# Side-chain changes in a nanobody designed against a FimD/PapC C-terminal domain

The target is a FimD/PapC C-terminal domain-containing protein from Vitreoscilla massiliensis.

Target sequence: MAPYSGAAVKVKFETKRGYPVLISLAPEVSLPLGAEVLDENNEVVGMVGQGNQLYVRVSKVQGVLRIANAACKIVYDISDVSEQDQLIRLRGVCRNEEA

Starting nanobody, numbered sequentially along the chain: QVQLVESGGGLVQAGGSLRLSCTASGRTDGIIILAWFRQAPGKEREFLATVVPSDDSTYYMDSVKGRFTISRDKGKNTVYLQMDSLKPEDTAVYYCTALDLSGGFFLYWGQGTQVTVSS

The predicted pose of the binder on its target:
Amino acid sequence: MAPYSGAAVKVKFETKRGYPVLISLAPEVSLPLGAEVLDENNEVVGMVGQGNQLYVRVSKVQGVLRIANAACKIVYDISDVSEQDQLIRLRGVCRNEEA
Amino acid sequence: QVQLVESGGGLVQAGGSLRLSCTASGRTDGIIILAWFRQAPGKEREFLATVVPSDDSTYYMDSVKGRFTISRDKGKNTVYLQMDSLKPEDTAVYYCTALDLSGGFFLYWGQGTQVTVSS
């Protein structure tokens, strides 16, 4: 845990928390480029980029993500990662969405 | 830091056209996705179209494909949404969004521009 003395972060508290995660999905998956990635609370946490990569910033060390406009849920677990502020890279699997 | 400002909204008759603009300012060299969304009163936000700045690849949702065109002016850091064959159902606030890689995957939104399509 990095020390939080507050000077640079206090003004920007509402927007700068969490773990930046790059999730790569199999090339066979077809995803809407630019679609939102949602967490379990239906809050937007990221976006689908090129190459089936999800660019997300998550607040929990494990959870389920859903891609808007696609039948795709991704379970993630970053609890073994020791560095919160570094980019975390994962491989993900799209599972059927039974919305 | 990225700031997005949308413009070009207004009142238009059904069947008409509008061109929306979104100008990005600040530290824009980390932006890897520019997209347009809209939100009508009482409805959820709807994703419309995307352009990728690095190669100008585009993507359109079926609801607007063939009627809307996303494009960029590389020199002005501006993304456009050309909207043709407008319908009353297109009435909404239109938002530009940007995904920025600098400092870890931040989404930025503009304040939106109102489009009203009268029948």
């Amino acid at each position: 845990m990095a020390p939080y003395s507050g000077a640079a972060v206090k003004v920007k508290f509402e927007t700068k928390r969490g773990y930046p995660v790059l999730i790569s999905l199999a090339p066979e998956v077809s995803l809407p480029l630019g679609a939102e990635v949602l967490d379990e609370n239906n809050e937007v946490v990221g976006m689908v980029g090129q190459g089936n990569q999800l660019y997300v910033r998550v607040s929990k060390v494990q959870g389920v993500l859903r891609i808007a406009n696609a039948a795709c849920k991704i379970v993630y677990d970053i609890s073994d990662v020791s560095e919160q502020d570094q980019l975390i890279r994962l491989r993900g699997v799209c599972r059927n969405e039974e919305a | 830091q990225v700031q997005l400002v949308e413009s070009g909204g207004g009142l238009v008759q059904a069947g008409g056209s509008l061109r929306l603009s979104c100008t990005a300012s600040g530290r824009t060299d980390g932006i890897i996705i520019l997209a347009w969304f809209r939100q009508a009163p009482g409805k959820e936000r709807e994703f419309l179209a995307t352009v990728v700045p690095s190669d100008d690849s585009t993507y359109y949702m079926d609801s607007v494909k063939g009627r809307f065109t996303i494009s960029r002016d590389k020199g002005k850091n501006t993304v456009y949404l050309q909207m043709d064959s407008l319908k009353p159902e297109d009435t909404a606030v239109y938002y530009c969004t940007a995904l920025d890689l600098s400092g870890g995957f931040f989404l930025y939104w503009g304040q939106g521009t109102q489009v009203t399509v009268s029948s």

All structures and effects on binding described here are computed predictions, not measurements.

Mutant 1. Changing nanobody Tyr59 to Leu, in CDR2, has a strongly negative predicted effect. The tyrosine rests against Pro32 and Leu33 in a target loop, while with leucine the model finds no reliable binding pose. Aromatic rings stack well on proline, and a smaller, branched side chain probably cannot cover the same surface. The starting design remains the template, the best design so far.

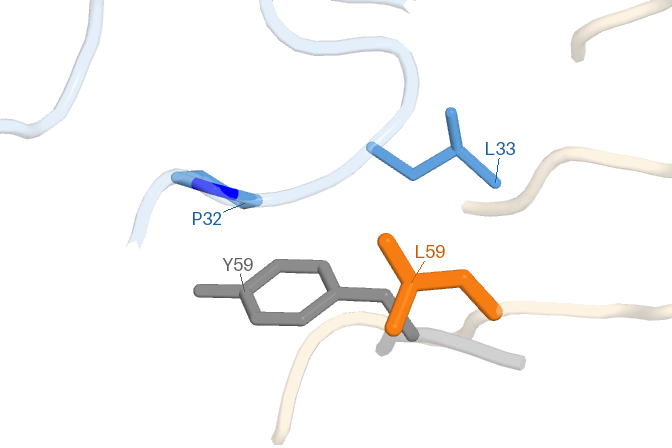
Tyr59 to Leu beside target Pro32 and Leu33, with the old side chain gray, the new one orange and target residues blue. Each close-up shows one of several predicted models, with close polar atoms joined by dashes; a bond that most other predictions lack is treated as absent in the text.

Mutant 2. With Ser57 to Thr in CDR2, the modelled interface improves. The serine only grazes target Gln50, whereas threonine forms a hydrogen bond to it. Both carry a hydroxyl, so threonine's extra methyl may help hold that group in a useful orientation. This mutant becomes the template.

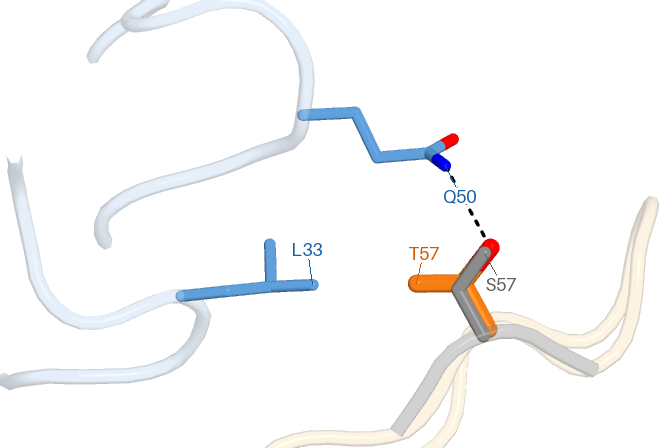
Ser57 to Thr, with target Leu33 and Gln50.

Mutant 3. Ser54 to Lys in CDR2, together with Phe106 to Arg in CDR3, scores above the template. Nanobody position 54 has only marginal contact with target Gln50 before and after. Phe106 lies against target Arg57, and its replacement brings a positive charge close to another, which would ordinarily be unfavorable. The contacts do not explain the gain, and neither change is tested alone. Both are carried forward.

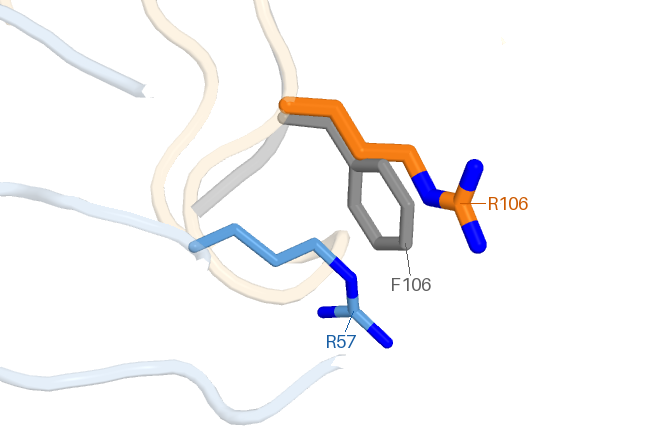
Phe106 to Arg, with target Arg57.

Mutant 4. Thr50 to Arg in CDR2, with Phe105 to Asp and Leu107 to Tyr in CDR3, scores far below the template and yields no dependable pose. In the template, Thr50 hydrogen-bonds to the backbone of target Leu33, and Leu107 touches target Gly46 and Met47. Phe105 sits among target Pro20, Val21, Leu22, Tyr55, Val56 and Leu87. A charge in that hydrophobic patch is a plausible cause, as is crowding by the larger side chains, but this mutant cannot separate them. None is kept.

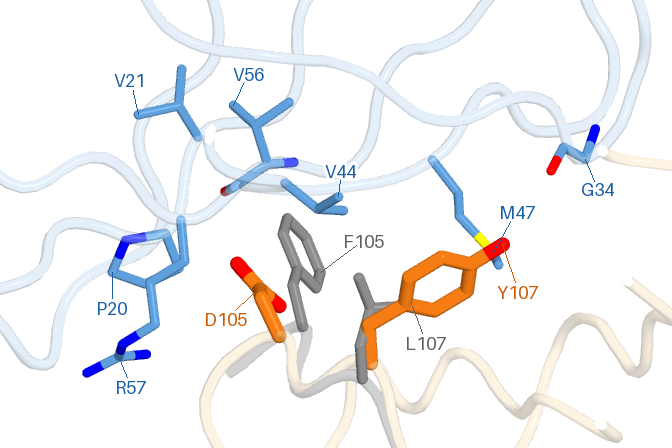
Phe105 to Asp and Leu107 to Tyr, overlaid on the template's pose, with target residues including Pro20, Val21, Met47 and Val56.

Mutant 5. When Leu99 in CDR3 changes to Trp, the modelled interface deteriorates sharply. Leucine contacts target Met47 and Tyr55; tryptophan keeps Met47 and reaches Gly46 but loses Tyr55. Nanobody Leu107 also loses target Gly46 and Met47, and Phe105 loses target Leu22. The bulky indole appears to displace its neighbors, costing more packing than it adds. Leu99 stays.

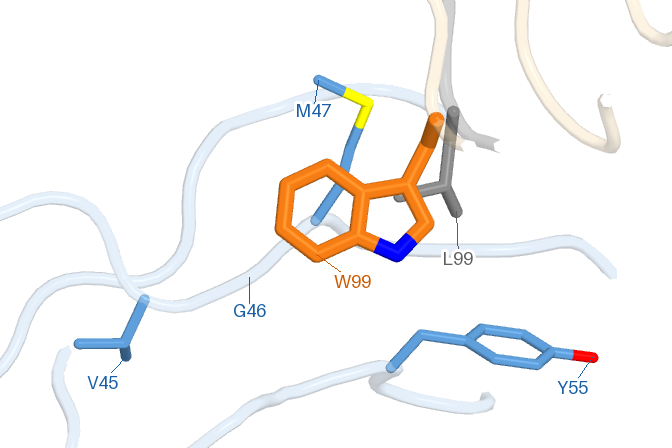
Leu99 to Trp, with target Val45, Gly46, Met47 and Tyr55.

Mutant 6. Thr28 to Ile in CDR1 and Gly103 to Ser in CDR3 together score about level with the template. Position 28 has no consistent target contact with either side chain, and position 103 just brushes target Arg57 in both designs. Elsewhere, nanobody Leu101 leaves target Tyr55, Trp109 leaves target Glu36, and Arg106 moves away from the charge of target Arg57. These shifts may be minor or may offset one another. The template is unchanged.

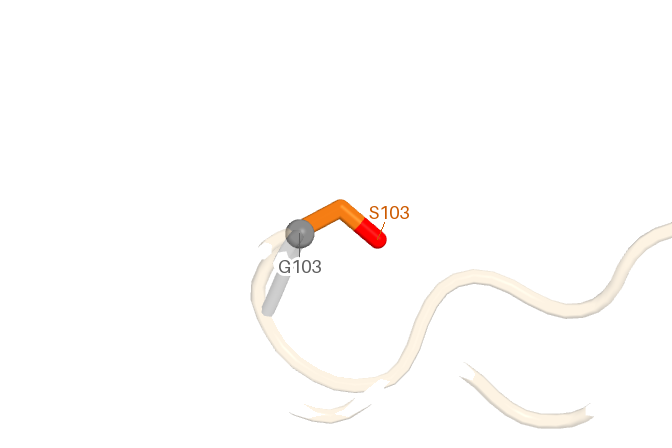
Gly103 to Ser, with no target residue near enough to be drawn.

Mutant 7. The predicted effect of Leu101 to Met, in CDR3, is neutral. Leucine touches target Tyr55, while methionine makes no lasting contact. Meanwhile nanobody Ile33 gains packing against Tyr55, and Arg106 against target Arg57. The contact from position 101 seems dispensable, perhaps because other residues can cover the same ring. The change is not adopted.

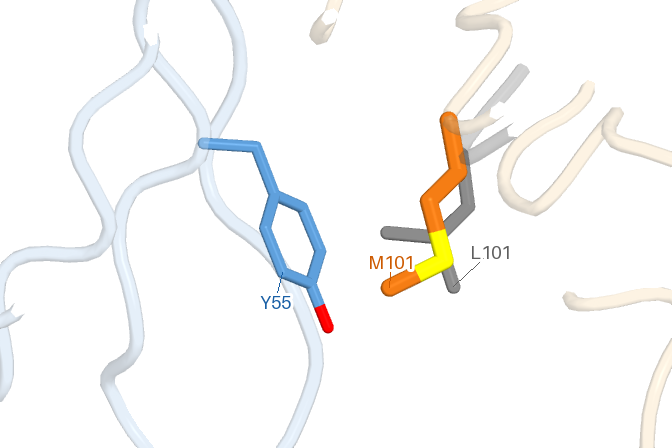
Leu101 to Met, with target Tyr55.

Mutant 8. Nanobody Ile33 to Trp, in CDR1, scores far below the template. Isoleucine sits against Met47 on a target strand, and with tryptophan no convincing pose emerges. Both are hydrophobic, so the likely problem is size and shape: a rigid double ring may not fit where a compact side chain meets the strand. Ile33 is retained.

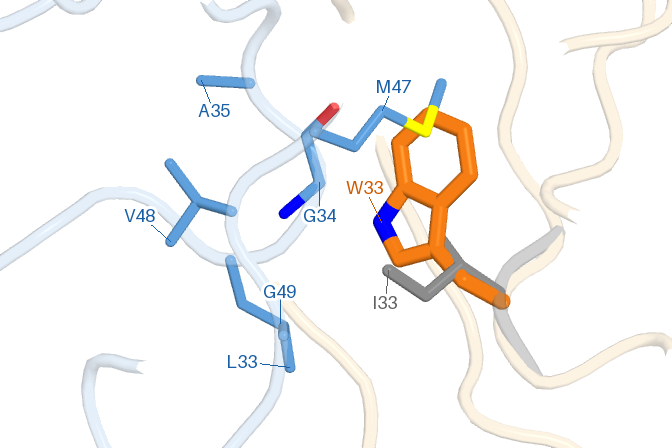
Ile33 to Trp, overlaid on the template's pose, with target residues including Gly34, Ala35, Met47 and Val48.

Mutant 9. Tyr59 to Thr in CDR2, combined with Gly104 to Ser in CDR3, has a strongly negative predicted effect and leaves the pose uncertain. Threonine removes the ring that covers target Pro32 and Leu33, echoing mutant 1. Gly104 makes a backbone hydrogen bond to target Arg57, and a side chain could restrict the loop shape that bond needs. The loss of tyrosine may be explanation enough, so the cost of Ser104 is unknown. Both changes are dropped.

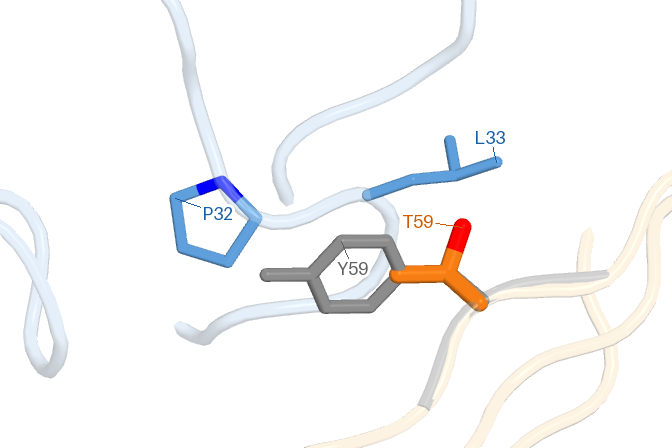
Tyr59 to Thr, overlaid on the template's pose, with target Pro32 and Leu33.

Mutant 10. With Ile32 to Leu in CDR1, Thr57 to Gln in CDR2 and Leu101 to Ser in CDR3, the modelled interface improves. Leu32 preserves the contact with target Tyr55, which Ser101 gives up. Gln57 keeps the hydrogen bond to target Gln50, and its longer side chain also lies against target Leu33. Nanobody Ile33 gains target Tyr55 and Leu99 gains target Gly46, while Trp109 loses target Glu36. The added packing may account for the gain, but no single change can be credited. All three enter the template.

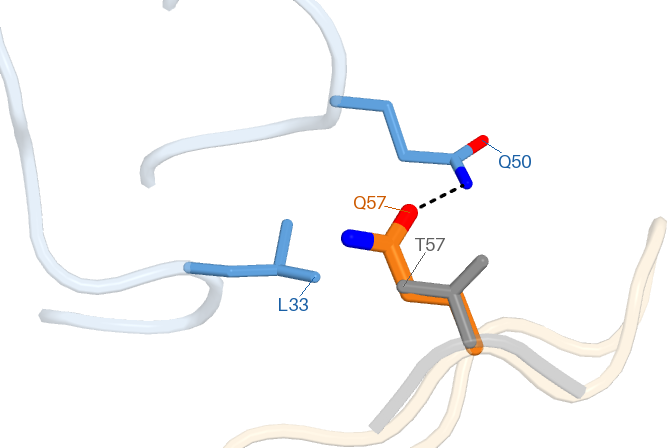
Thr57 to Gln, with target Leu33 and Gln50.

Mutant 11. Leu99 to Asp and Gly104 to Ala, both in CDR3, score far below the template, and the model cannot place the nanobody reliably. Leu99 covers target Gly46, Met47 and Tyr55, a surface with no positive charge to compensate a buried carboxylate. Alanine may also disturb the backbone hydrogen bond from position 104 to target Arg57. Either or both could be responsible, and neither is kept.

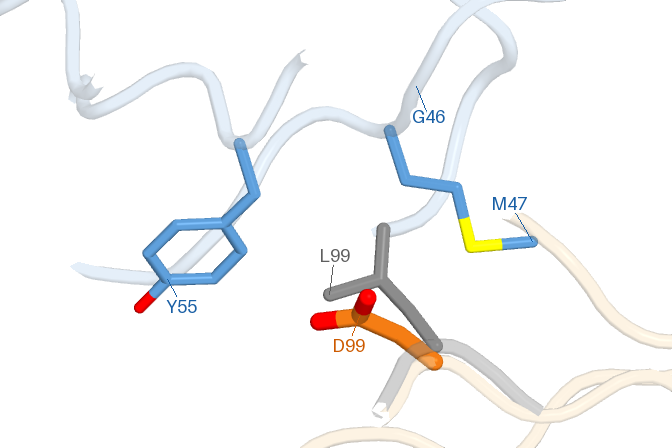
Leu99 to Asp, overlaid on the template's pose, with target Gly46, Met47 and Tyr55.

Mutant 12. For Phe105 to Asp alone, the predicted effect is strongly negative, with no credible pose. The phenyl ring fills the patch formed by target Pro20, Val21, Leu22, Tyr55, Val56 and Leu87. Aspartate is too short to cover it and would have to shed water to enter. This change could by itself account for mutant 4. Phe105 stays.

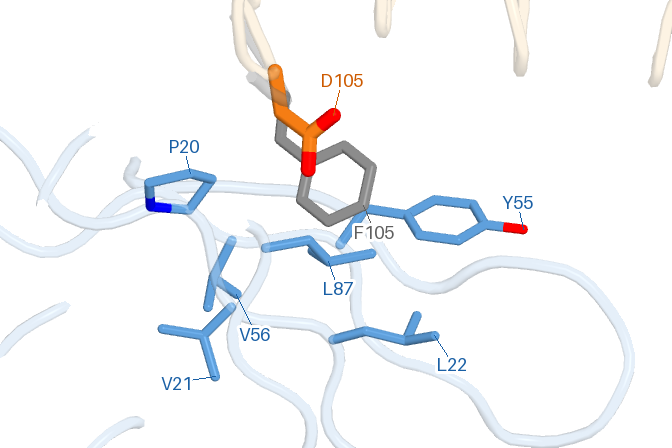
Phe105 to Asp, overlaid on the template's pose, with target Pro20, Val21, Leu22, Tyr55, Val56 and Leu87.

Mutant 13. Under the CDR3 changes Phe105 to Val, Arg106 to Trp and Leu107 to Phe, the modelled interface deteriorates greatly. Val105 gains a backbone hydrogen bond to target Arg57 but no longer reaches target Val21, Leu22 or Leu87. Trp106 lies against Arg57 without the like charge, and Phe107 trades target Val44 for Val45. Nanobody Gly104 loses its bond to Arg57, Ile33 loses target Tyr55, and Leu99 loses target Gly46. An underfilled patch at position 105 is a reasonable suspect, though it is not isolated. The template stands.

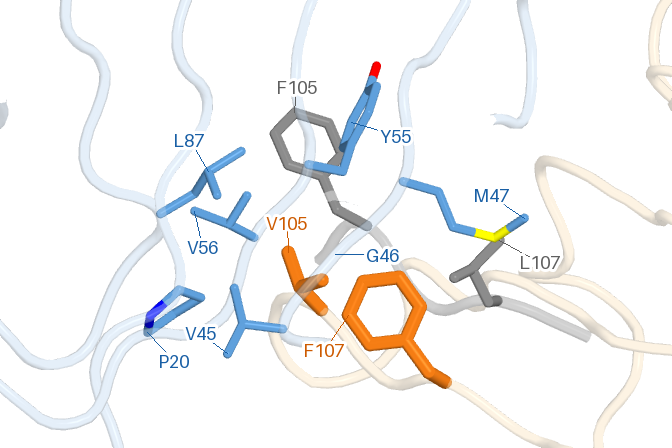
Phe105 to Val and Leu107 to Phe, with target residues including Pro20, Val45, Met47 and Tyr55.

Mutant 14. Asp55 to Glu and Gln57 to Met in CDR2, with Phe105 to Leu in CDR3, score far below the template. Both CDR2 changes remove a hydrogen bond to target Gln50, although Met57 still touches target Leu33. Leu105 keeps target Pro20, Tyr55 and Leu87 but loses Val21, Leu22 and Val56. Nanobody Val52 also leaves target Gln50, and Leu99 leaves target Gly46. Polar and hydrophobic contacts go together, so their shares of the loss are unclear. Nothing is carried forward.

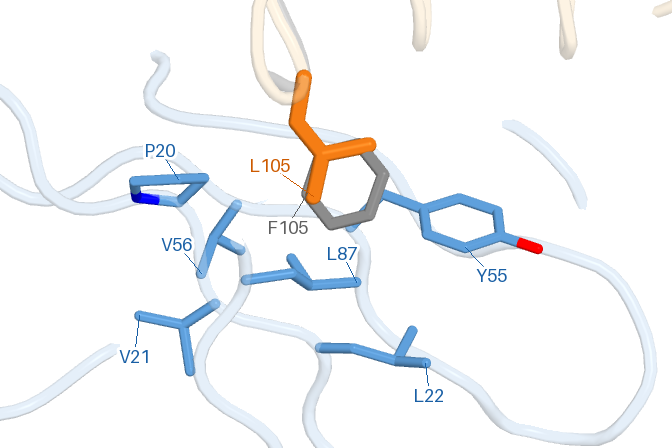
Phe105 to Leu, with target Pro20, Val21, Leu22, Tyr55, Val56 and Leu87.

Mutant 15. Gly103 to His, in CDR3, leaves the modelled interface about as good as before. The hydrogen bond to target Arg57 comes from the backbone and survives the change. As with serine in mutant 6, the side chain probably points away from the target and adds little. The template keeps glycine.

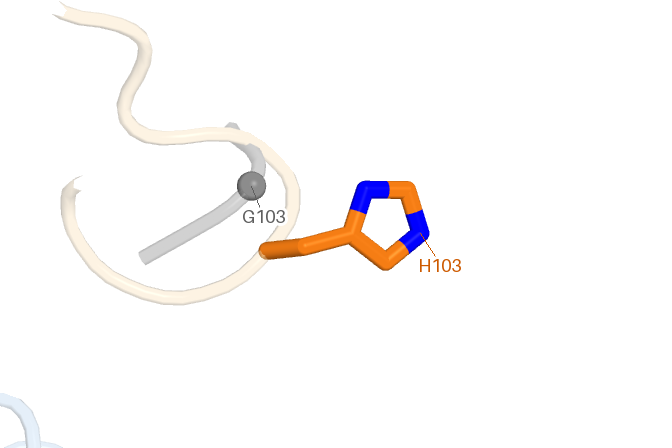
Gly103 to His, with no target residue close enough to appear.

Mutant 16. Leu107 to Ile, in CDR3, scores on a par with the template. Isoleucine maintains contact with target Gly46 and Met47 but gives up Val44. A similar aliphatic volume seems sufficient here, and the Val44 contact appears to contribute little. Leucine remains.

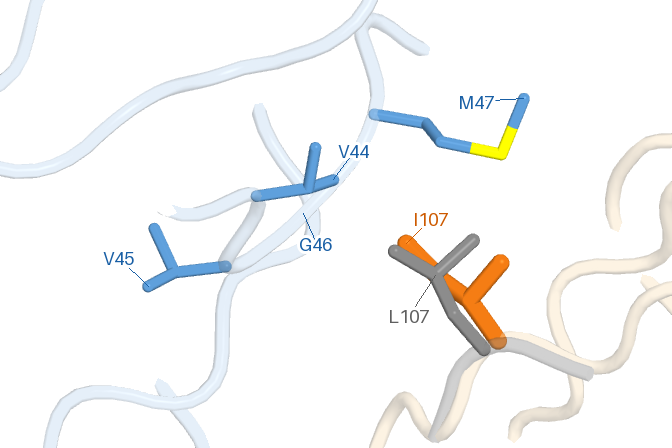
Leu107 to Ile, with target Val44, Val45, Gly46 and Met47.

Mutant 17. Thr50 to Phe and Val52 to Ala in CDR2, plus Leu99 to Asp in CDR3, have a strongly negative predicted effect, and no trustworthy pose is found. Phenylalanine cannot make threonine's hydrogen bond to the backbone of target Leu33. Alanine offers less surface than valine to target Leu33 and Gln50, and aspartate again puts a charge where leucine meets target Met47 and Tyr55. Any of these could contribute, and all are discarded.

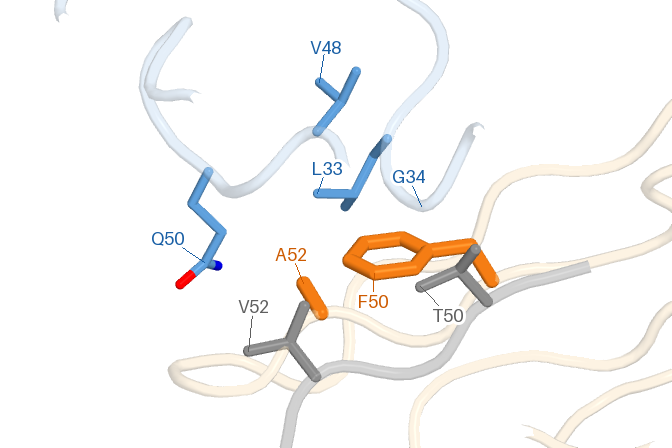
Thr50 to Phe and Val52 to Ala, overlaid on the template's pose, with target Leu33, Gly34, Val48 and Gln50.

Mutant 18. With Thr50 to Val in CDR2, the modelled interface deteriorates sharply. Valine has nearly the shape of threonine and still touches target Leu33 and Gly34, but it has no hydroxyl to bond with the Leu33 backbone. Nanobody Phe47 also loses target Ala35, and Leu107 loses target Gly46. Because size hardly changes, the hydrogen bond is the likely key, which also fits the results with Arg and Phe here. Thr50 is kept.

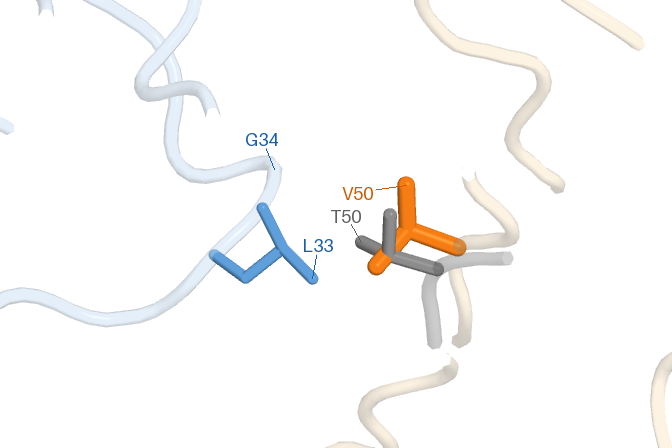
Thr50 to Val, with target Leu33 and Gly34.

The best design overall is mutant 10, which scores far above the start and has a confidently predicted interface. Its net changes are Ile32 to Leu, Ser54 to Lys, Ser57 to Gln, Leu101 to Ser and Phe106 to Arg.

Final sequence: QVQLVESGGGLVQAGGSLRLSCTASGRTDGILILAWFRQAPGKEREFLATVVPKDDQTYYMDSVKGRFTISRDKGKNTVYLQMDSLKPEDTAVYYCTALDSSGGFRLYWGQGTQVTVSS

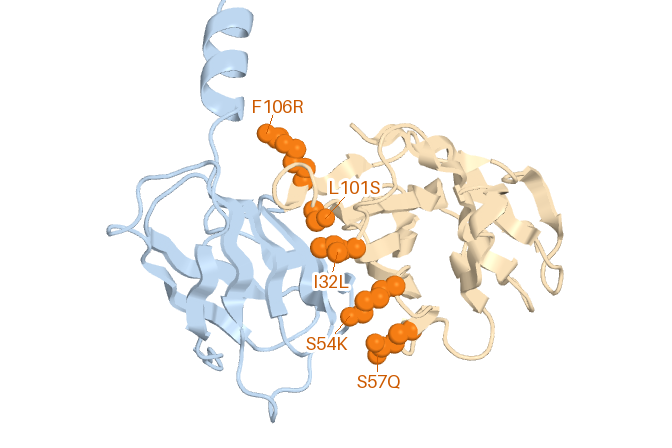
The final complex, with the target pale blue, the nanobody pale orange and side chains that differ from the start as orange spheres.

Against this target, the predictions favor aromatic rings at two nanobody positions: Phe105 in the hydrophobic patch around target Pro20, Leu22 and Val56, and Tyr59 against target Pro32 and Leu33. Around target Met47 and Tyr55 they favor medium-sized aliphatic side chains, with Ile at nanobody position 33, Leu at 99 and Leu or Ile at 107.

The favored polar groups are the hydroxyl of nanobody Thr50, bonded to the target Leu33 backbone, and hydrogen-bond partners for target Gln50, supplied by Asp55 and Gln57. Gly104 is prudent to keep, although it is never changed alone. The framework contacts, including the salt bridge from nanobody Arg45 to target Glu36, are untested. Nanobody positions 28, 101 and 103 appear tolerant.

The predictions argue against tryptophan at nanobody position 33 or 99, smaller side chains at 59, and losing the hydroxyl at 50. Aspartate at 105 is clearly disfavored; smaller hydrophobic residues there, and aspartate at 99, also look risky, though these appear only alongside other changes.